Interviewer: The target is the anti-anti-sigma factor from Couchioplanes caeruleus: MAGTNVGRQSPRPLVVTCVRRGGGRQRIRVIGDLDASAVAGFHAKVTPLVAPPARIVELDLVGVGFCDVAGGRELLMLRCQAARQQIRLDLVAAHPAVWFLLHLLDEQAWLLHPGQQ

The starting antibody Fv, numbered sequentially along each chain, is: VH: DVQLQESGPSLVKPSQTLSLTCSVTGDSVSSKAWSWIRKFPGNRLEYMGYVNVLGVSFYNPSLKSRISITRDTSKNQYYLDLNSVTTEDTATYYCANRSGTYWGQGTLVTVSA VL: DIVLTQSPATLSVTPGNSVSLSCRASQSVGRNLHWYQQKSHESPRLLIKFATQRESGIPSRFSGSGSGTDFTLSINSVETEDFGMYFCQQSTGDTATFGGGTKLEIK

Modelled complex:
């Protein structure tokens, strides 16, 4: 049995960055595939950022080149969490894959910015 | 192939709860987001709210203290309850999906003593 | 609260002529602006979504333009079936609002 790790493979990383802009505003950028295998990592990395003292959170999903129904449901759960905490969660940018998924979930109206497509 | 049909009372007394049902055929109620919209006399439309694919509802702030939108996946229906109605709630009520692709035919509800 | 102001309230046109209907938002809605037609005794019908995207089955004489706060629905060569009410709707955030409507009627 290996003493370090199995196969020396890293899980596919979901990269999350957060830029705080003062006054309770912040922008979260997510890069990577948001599928069933990534949902737990997304939840762990993003959920704490959508909490007080944040008041307005801008979510940027341009870097999410693939998103399945499990990923989409996780996004909607995050939106519901934000609403319960009186935090405005704005979807400000989306990769075409996310846009298509939002169509399937009847949620394309969530995307805010002009010029998105 | 997706069809929506509103049902419920056509006459409701002031202070009562207005309760409407939207029956969905041709698709699962759990696969889309579903709205209630009403049209007042004088052709003014008001968006009342919607229930999303997770069953979580979002409401027009002007109605938030009086409105409930829920669904029943086993009956493939979703519902509107509007509490404490007045004559100003007299309108034609429509069910529709959130993107506005599918609409019911509308049902006129009159609030009168 | 986002207010949508439609103008004119009534627009009289002879079939065959072209018209433009205006919708102005009190604050930016990006491209989250949609156009509906409603004829007497019918349900609303989605024409244009996201400011410029014609819904499937809608004739090419209907087109939308604009972004942010100023939006236009254009109808080239109006046909007799086009008379009725036209509403804009914004759908940013958790809910939506409608404009007051423009009545398109025969001149």
């Amino acid at each position: 049995m290996a003493g370090t790790n199995v196969g020396r493979q890293s899980p596919r990383p979901l990269v999350v960055t957060c830029v705080r802009r003062g006054g309770g505003r912040q922008r979260i950028r997510v890069i990577g595939d948001l599928d069933a295998s990534a949902v737990a990592g997304f939840h762990a990395k993003v959920t704490p950022l959508v909490a007080p003292p944040a008041r307005i959170v801008e979510l940027d999903l341009v870097g999410v080149g693939f998103c399945d129904v499990a990923g989409g449901r996780e996004l909607l759960m995050l939106r519901c969490q934000a609403a319960r905490q009186q935090i405005r969660l704005d979807l400000v940018a989306a990769h075409p894959a996310v846009w298509f998924l939002l169509h399937l979930l009847d949620e394309q109206a969530w995307l805010l910015h002009p010029g998105q497509q | 192939d997706v069809q929506l049909q509103e049902s419920g009372p056509s006459l409701v007394k002031p202070s009562q709860t207005l309760s409407l049902t939207c029956s969905v055929t041709g698709d699962s109620v759990s696969s889309k987001a579903w709205s209630w919209i009403r049209k007042f006399p004088g052709n003014r439309l008001e968006y009342m709210g919607y229930v999303n694919v997770l069953g979580v509802s979002f409401y027009n702030p002007s109605l938030k203290s009086r409105i409930s939108i829920t669904r029943d996946t086993s009956k493939n229906q979703y519902y509107l309850d509007l509490n404490s109605v007045t004559t100003e709630d007299t309108a034609t009520y429509y069910c529709a999906n959130r993107s506005g692709t599918y609409w019911g035919q509308g049902t006129l509800v009159t609030v009168s003593a | 609260d986002i207010v949508l102001t439609q103008s004119p309230a009534t627009l009289s046109v002879t079939p065959g002529n072209s018209v433009s209907l205006s919708c102005r938002a009190s604050q930016s809605v990006g491209r989250n602006l949609h156009w509906y037609q409603q004829k007497s005794h019918e349900s609303p019908r989605l024409l244009i979504k996201f400011a410029t995207q014609r819904e499937s089955g809608i004739p090419s004489r209907f087109s939308g333009s604009g972004s942010g706060t100023d939006f236009t629905l254009s109808i080239n060569s109006v046909e007799t079936e086009d008379f009725g009410m036209y509403f804009c709707q914004q759908s940013t955030g958790d809910t939506a609002t409608f404009g007051g409507g423009t009545k398109l009627e025969i001149k």

Designer: All structures and effects discussed here are computed predictions, with no experimental test behind them.

Interviewer: What happens with VH p.Ala33Arg + VH p.Ser99Trp + VL p.Ser91Ala?

Designer: Predicted binding is greatly reduced, and no reliable complex emerges. In the parent, VH Ala33 and Ser99 both hydrogen-bond to target Asp106, while VL Ser91 grazes target Ala109. Bulky replacements may crowd the aspartate, though no single mutation can be blamed.

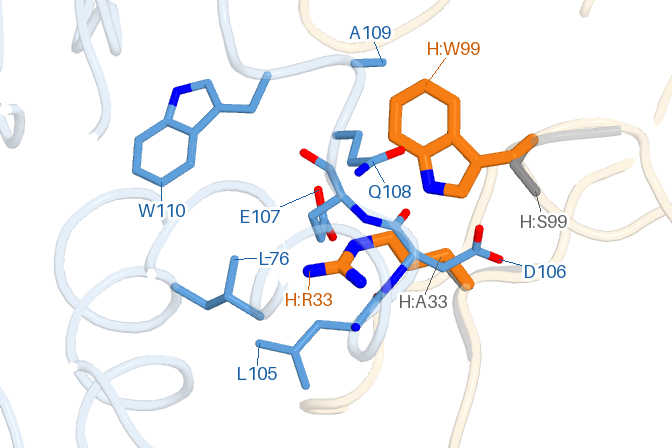
VH p.Ala33Arg + p.Ser99Trp overlaid on the parent's pose near target Asp106, with old side chains gray, new ones orange and target residues blue. Here and below, any dashes link polar atoms that lie close in one sampled model; the text goes by what most predictions agree on, which may be fewer bonds.

Interviewer: And VH p.Asn52Arg + VL p.Val29Arg?

Designer: Computed binding drops sharply, leaving the pose uncertain. VH Asn52 only brushes target Cys80 and Glu107, and VL Val29 brushes target Leu112. Such faint contacts explain little, but the long, charged arginines may be hard to accommodate.

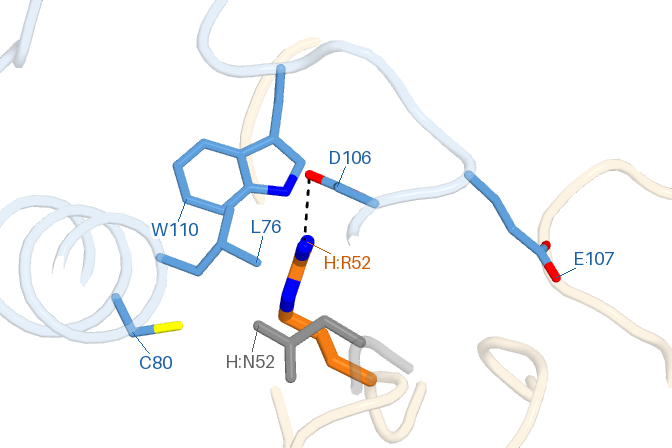
VH p.Asn52Arg with target Leu76, Cys80 and Glu107.

Interviewer: How does VH p.Ala33Tyr + VL p.Arg31Thr + VL p.Ser91Val fare?

Designer: It is predicted to be strongly deleterious, with no dependable pose. The parent's VH Ala33 lies against target Asp106, and VL Arg31 against target Pro114 and Gly115. An aromatic ring may not fit where alanine sits, although either VL mutation could contribute.

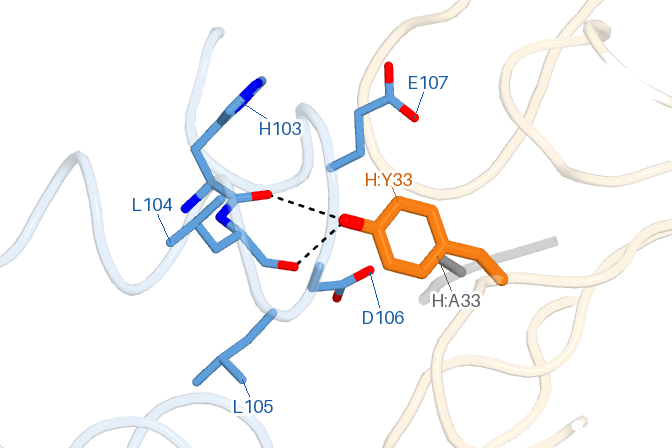
VH p.Ala33Tyr with target Leu105, Asp106 and Glu107.

Interviewer: What about VH p.Val53Leu alone?

Designer: It underperforms badly in silico. VH Val53, in CDR-H2, rests on target Leu105, and with leucine the antibody cannot be placed reliably. Both side chains are hydrophobic, so shape is the likelier problem in this parent.

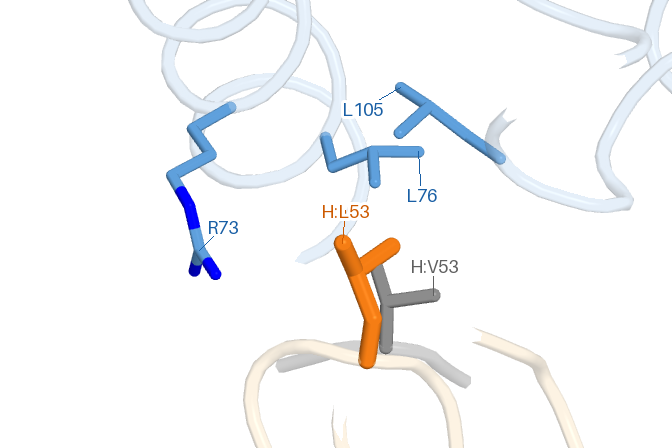
VH p.Val53Leu with target Arg73, Leu76 and Leu105.

Interviewer: What does VH p.Arg98Asn + VL p.Arg31Ser do?

Designer: The pair is predicted to impair binding. VH Asn98 still hydrogen-bonds to target Asp106 and removes a positive charge near target Arg79, but gives up the salt bridge to target Glu107. VL Ser31 leaves target Pro114 and Gly115. The pose shifts, and VL Asn32 loses its bond to the backbone of target Ala109. New contacts from VH Tyr50 and VL Phe50 apparently fail to compensate.

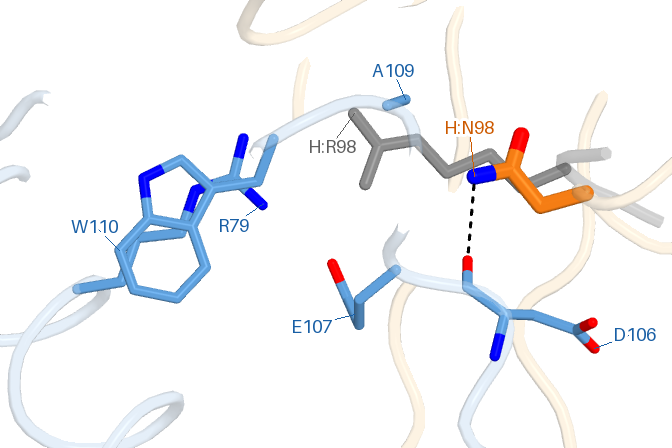
VH p.Arg98Asn with target Arg79, Asp106 and Glu107.

Interviewer: And VH p.Ser31Gly + VH p.Asn52Gln + VL p.Gly93Tyr?

Designer: Computed binding goes down. VL Tyr93 keeps the backbone hydrogen bond to target Arg79 and adds packing against target Arg88 and Leu112, while both VH positions remain marginal. However, VH Ala33 loses its backbone bond to target Asp106, and VL Arg31 leaves target Pro114, which may outweigh the gain.

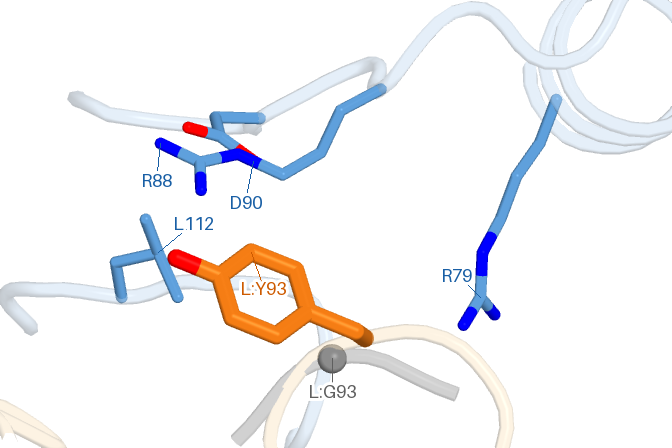
VL p.Gly93Tyr with target Arg79, Arg88 and Leu112.

Interviewer: What comes of VL p.Arg31Asp + VL p.Ser91Asp?

Designer: Predicted binding is much reduced, without a trustworthy pose. Aspartate may be too short to replace VL Arg31 against target Pro114 and Gly115. A carboxylate at VL position 91, beside target Ala109, could also be costly to shield from water.

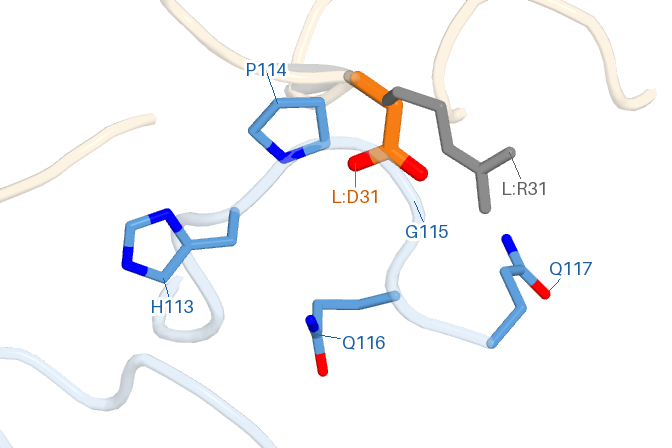
VL p.Arg31Asp overlaid on the parent's pose near target Pro114 and Gly115.

Interviewer: How about VL p.Val29Asp?

Designer: This variant outperforms in silico and becomes the parent. The contacts do not say why: the CDR-L1 aspartate just grazes target Leu112, as valine does, and VL Arg31 stops packing against target Pro114.

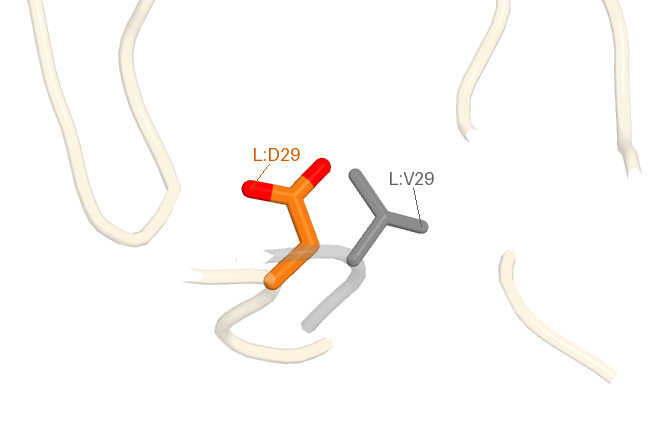
VL p.Val29Asp, with no target residue close enough to draw.

Interviewer: What is the effect of VH p.Leu54Ala?

Designer: It is predicted to impair binding severely, and the pose becomes unreliable. VH Leu54 nestles against the target helix carrying Arg73, Leu76 and Met77. Alanine's methyl group probably cannot cover that surface, which suggests the leucine is a hydrophobic anchor.

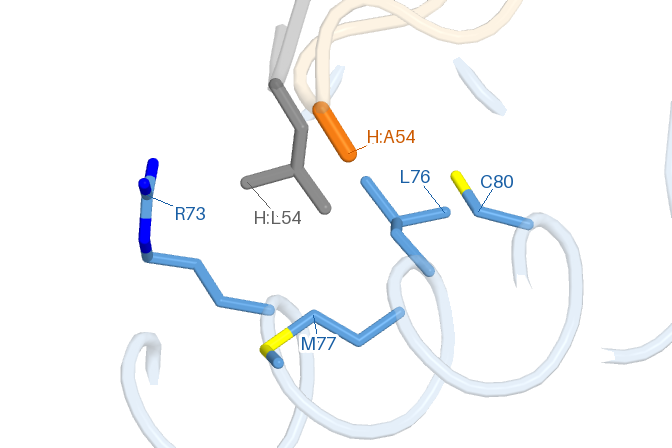
VH p.Leu54Ala overlaid on the parent's pose near target Arg73, Leu76 and Met77.

Interviewer: And VH p.Ser31Ala?

Designer: Predicted binding is essentially unchanged, so the parent stays. Either small residue makes only glancing contact with target Leu104, and the serine hydroxyl seems to contribute little.

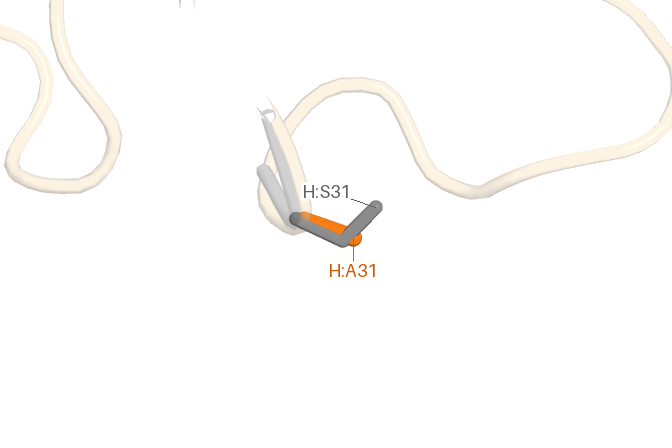
VH p.Ser31Ala, with no target residue near enough to show.

Interviewer: What happens with VL p.Gly30Leu + VL p.Gly93Tyr?

Designer: Computed binding goes up, and both mutations are carried forward. In this parent VL Gly93 hardly meets the target, whereas tyrosine lies against target Arg79 and Trp110, both good partners for an aromatic ring. VL Leu30 trades a faint contact with target His113 for no lasting one. VH Val53 gains a backbone bond to target Arg73, while VH Arg98 loses its salt bridge to target Glu107 and its proximity to target Arg79. The ring is a plausible contributor, but it is not isolated here, and it also appears in an earlier variant that underperforms.

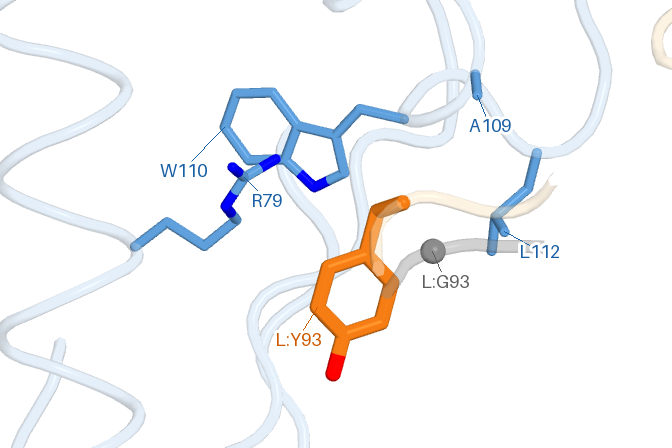
VL p.Gly93Tyr with target Arg79, Ala109 and Trp110.

Interviewer: What does VH p.Val53Leu do in this parent?

Designer: It is predicted to be strongly deleterious. Leucine touches target Leu76 as well as Leu105, but the backbone bond to target Arg73 disappears and the pose moves. VH Ala33 loses its hydrogen bond to target Asp106, and VH Arg98 its packing there. The longer side chain seems to gain local contact at the expense of that polar network.

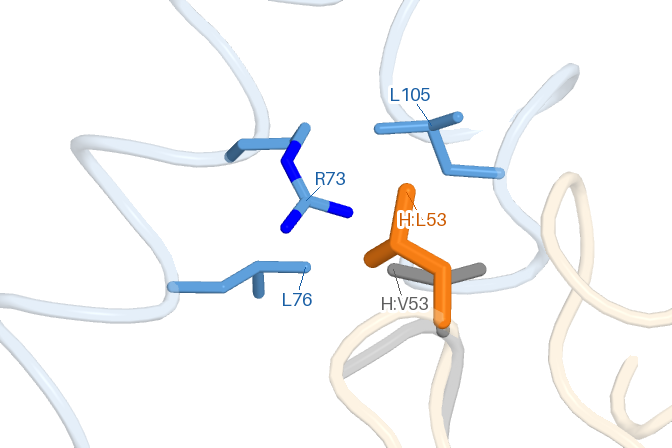
VH p.Val53Leu with target Arg73, Leu76 and Leu105.

Interviewer: And VH p.Asn52Arg + VL p.Lys49Ser?

Designer: Computed binding falls steeply, and no convincing complex forms. VH Asn52 sits lightly against target Arg79 and Glu107, while framework residue VL Lys49 has no stable target contact. Arginine at VH position 52 could crowd the site or repel target Arg79. Both variants carrying it fare poorly, though each includes another mutation.

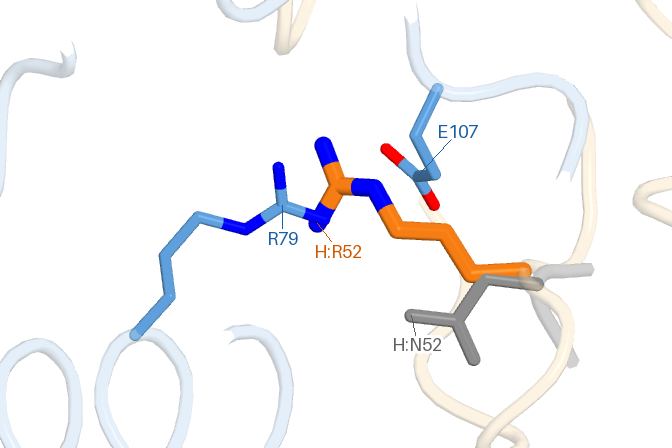
VH p.Asn52Arg overlaid on the parent's pose near target Arg79 and Glu107.

Interviewer: How does VH p.Val29Ile + VH p.Ser31Ile + VH p.Val53Leu fare?

Designer: The combination is predicted to be beneficial and becomes the parent. VH Ile31 reaches target Val69 and Leu105, where serine only skims target Leu104. VH Leu53 now lies against target Arg73 and Leu76, and VH position 29 stays off the target. VH Lys32 and Arg98 gain hydrogen bonds to the backbones of target Leu104 and Asp106, respectively, although VH Arg98 is again near target Arg79. Since VH p.Val53Leu alone is predicted to impair binding, context matters. Perhaps VH Ile31 takes over target Leu105, letting the leucine settle on the neighbouring helix.

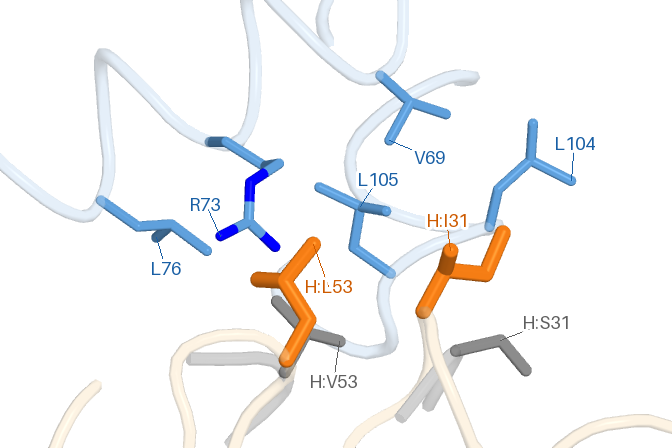
VH p.Ser31Ile + p.Val53Leu with target Val69, Arg73, Leu76 and Leu105.

Interviewer: What about VH p.Leu54Ile?

Designer: Predicted binding is reduced. Isoleucine still meets target Arg73, Leu76 and Met77, and VH Leu53 gains a backbone bond to target Arg73, but VH Ile31 comes away from target Val69 and Leu105. Branching nearer the backbone may alter how the loops sit, so hydrophobicity alone seems insufficient.

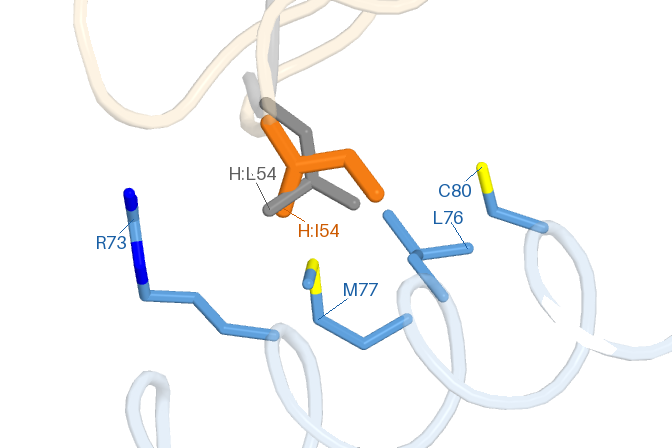
VH p.Leu54Ile with target Arg73, Leu76 and Met77.

Interviewer: And VH p.Lys32Tyr + VH p.Arg98Trp + VL p.Thr92Ile?

Designer: This variant underperforms heavily in silico, with an unresolved pose. In the parent, VH Lys32 and Arg98 flank target Asp106 and bond to the target backbone, with the arginine also pairing with target Glu107. Aromatic rings remove both positive charges and add bulk, which probably suits this acidic loop poorly. VL Thr92 only grazes target Ala109, but its mutation cannot be excluded as a cause.

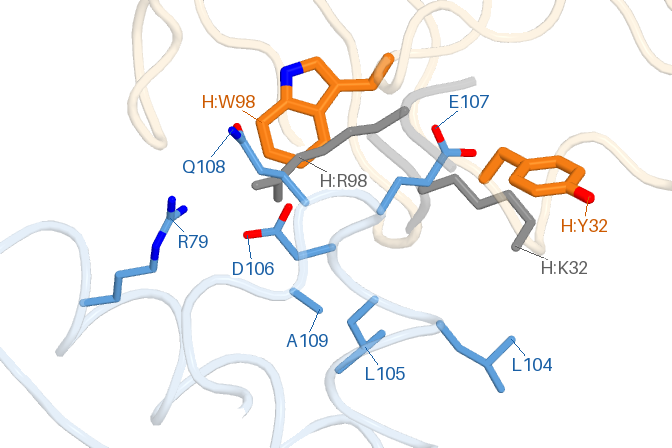
VH p.Lys32Tyr + p.Arg98Trp with target Leu104, Asp106 and Glu107.

Interviewer: Which design is best overall?

Designer: The one carrying VH p.Val29Ile + p.Ser31Ile + p.Val53Leu and VL p.Val29Asp + p.Gly30Leu + p.Gly93Tyr. Its predicted binding is greatly improved over the start, and its modelled interface is confident.

Its sequence is: VH: DVQLQESGPSLVKPSQTLSLTCSVTGDSISIKAWSWIRKFPGNRLEYMGYVNLLGVSFYNPSLKSRISITRDTSKNQYYLDLNSVTTEDTATYYCANRSGTYWGQGTLVTVSA VL: DIVLTQSPATLSVTPGNSVSLSCRASQSDLRNLHWYQQKSHESPRLLIKFATQRESGIPSRFSGSGSGTDFTLSINSVETEDFGMYFCQQSTYDTATFGGGTKLEIK

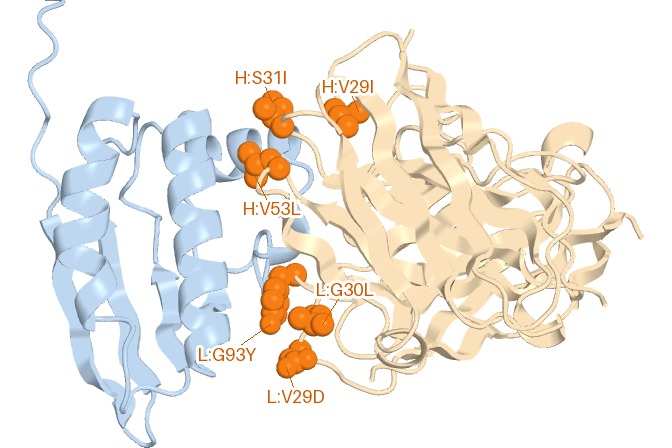
The whole final complex, with the target pale blue, the binder pale orange and side chains that differ from the start as orange spheres.

Interviewer: What does this target want from a binder?

Designer: The predictions favor a polar network around target Asp106 and Glu107: small VH Ala33, hydrogen-bonding VH Asn97 and Ser99, and positive VH Lys32 and Arg98. Beside it, they favor aliphatic side chains, with VH Ile31 on target Val69 and Leu105, and VH Leu53 and Leu54 along the helix bearing target Arg73 and Leu76.

In VL, the favored design puts Tyr93 against target Arg79 and Trp110, Phe50 against target Trp99 and Gln108, and Asn32 on the backbone of target Ala109. VL Asp29 is favored too, for reasons the contacts leave open.

The predictions discourage shrinking or reshaping VH Leu54, and introducing VH Leu53 without its accompanying mutations. On less direct evidence, from combined mutations, they also argue against replacing VL Arg31, placing arginine at VH position 52, and crowding target Asp106 with bulky side chains.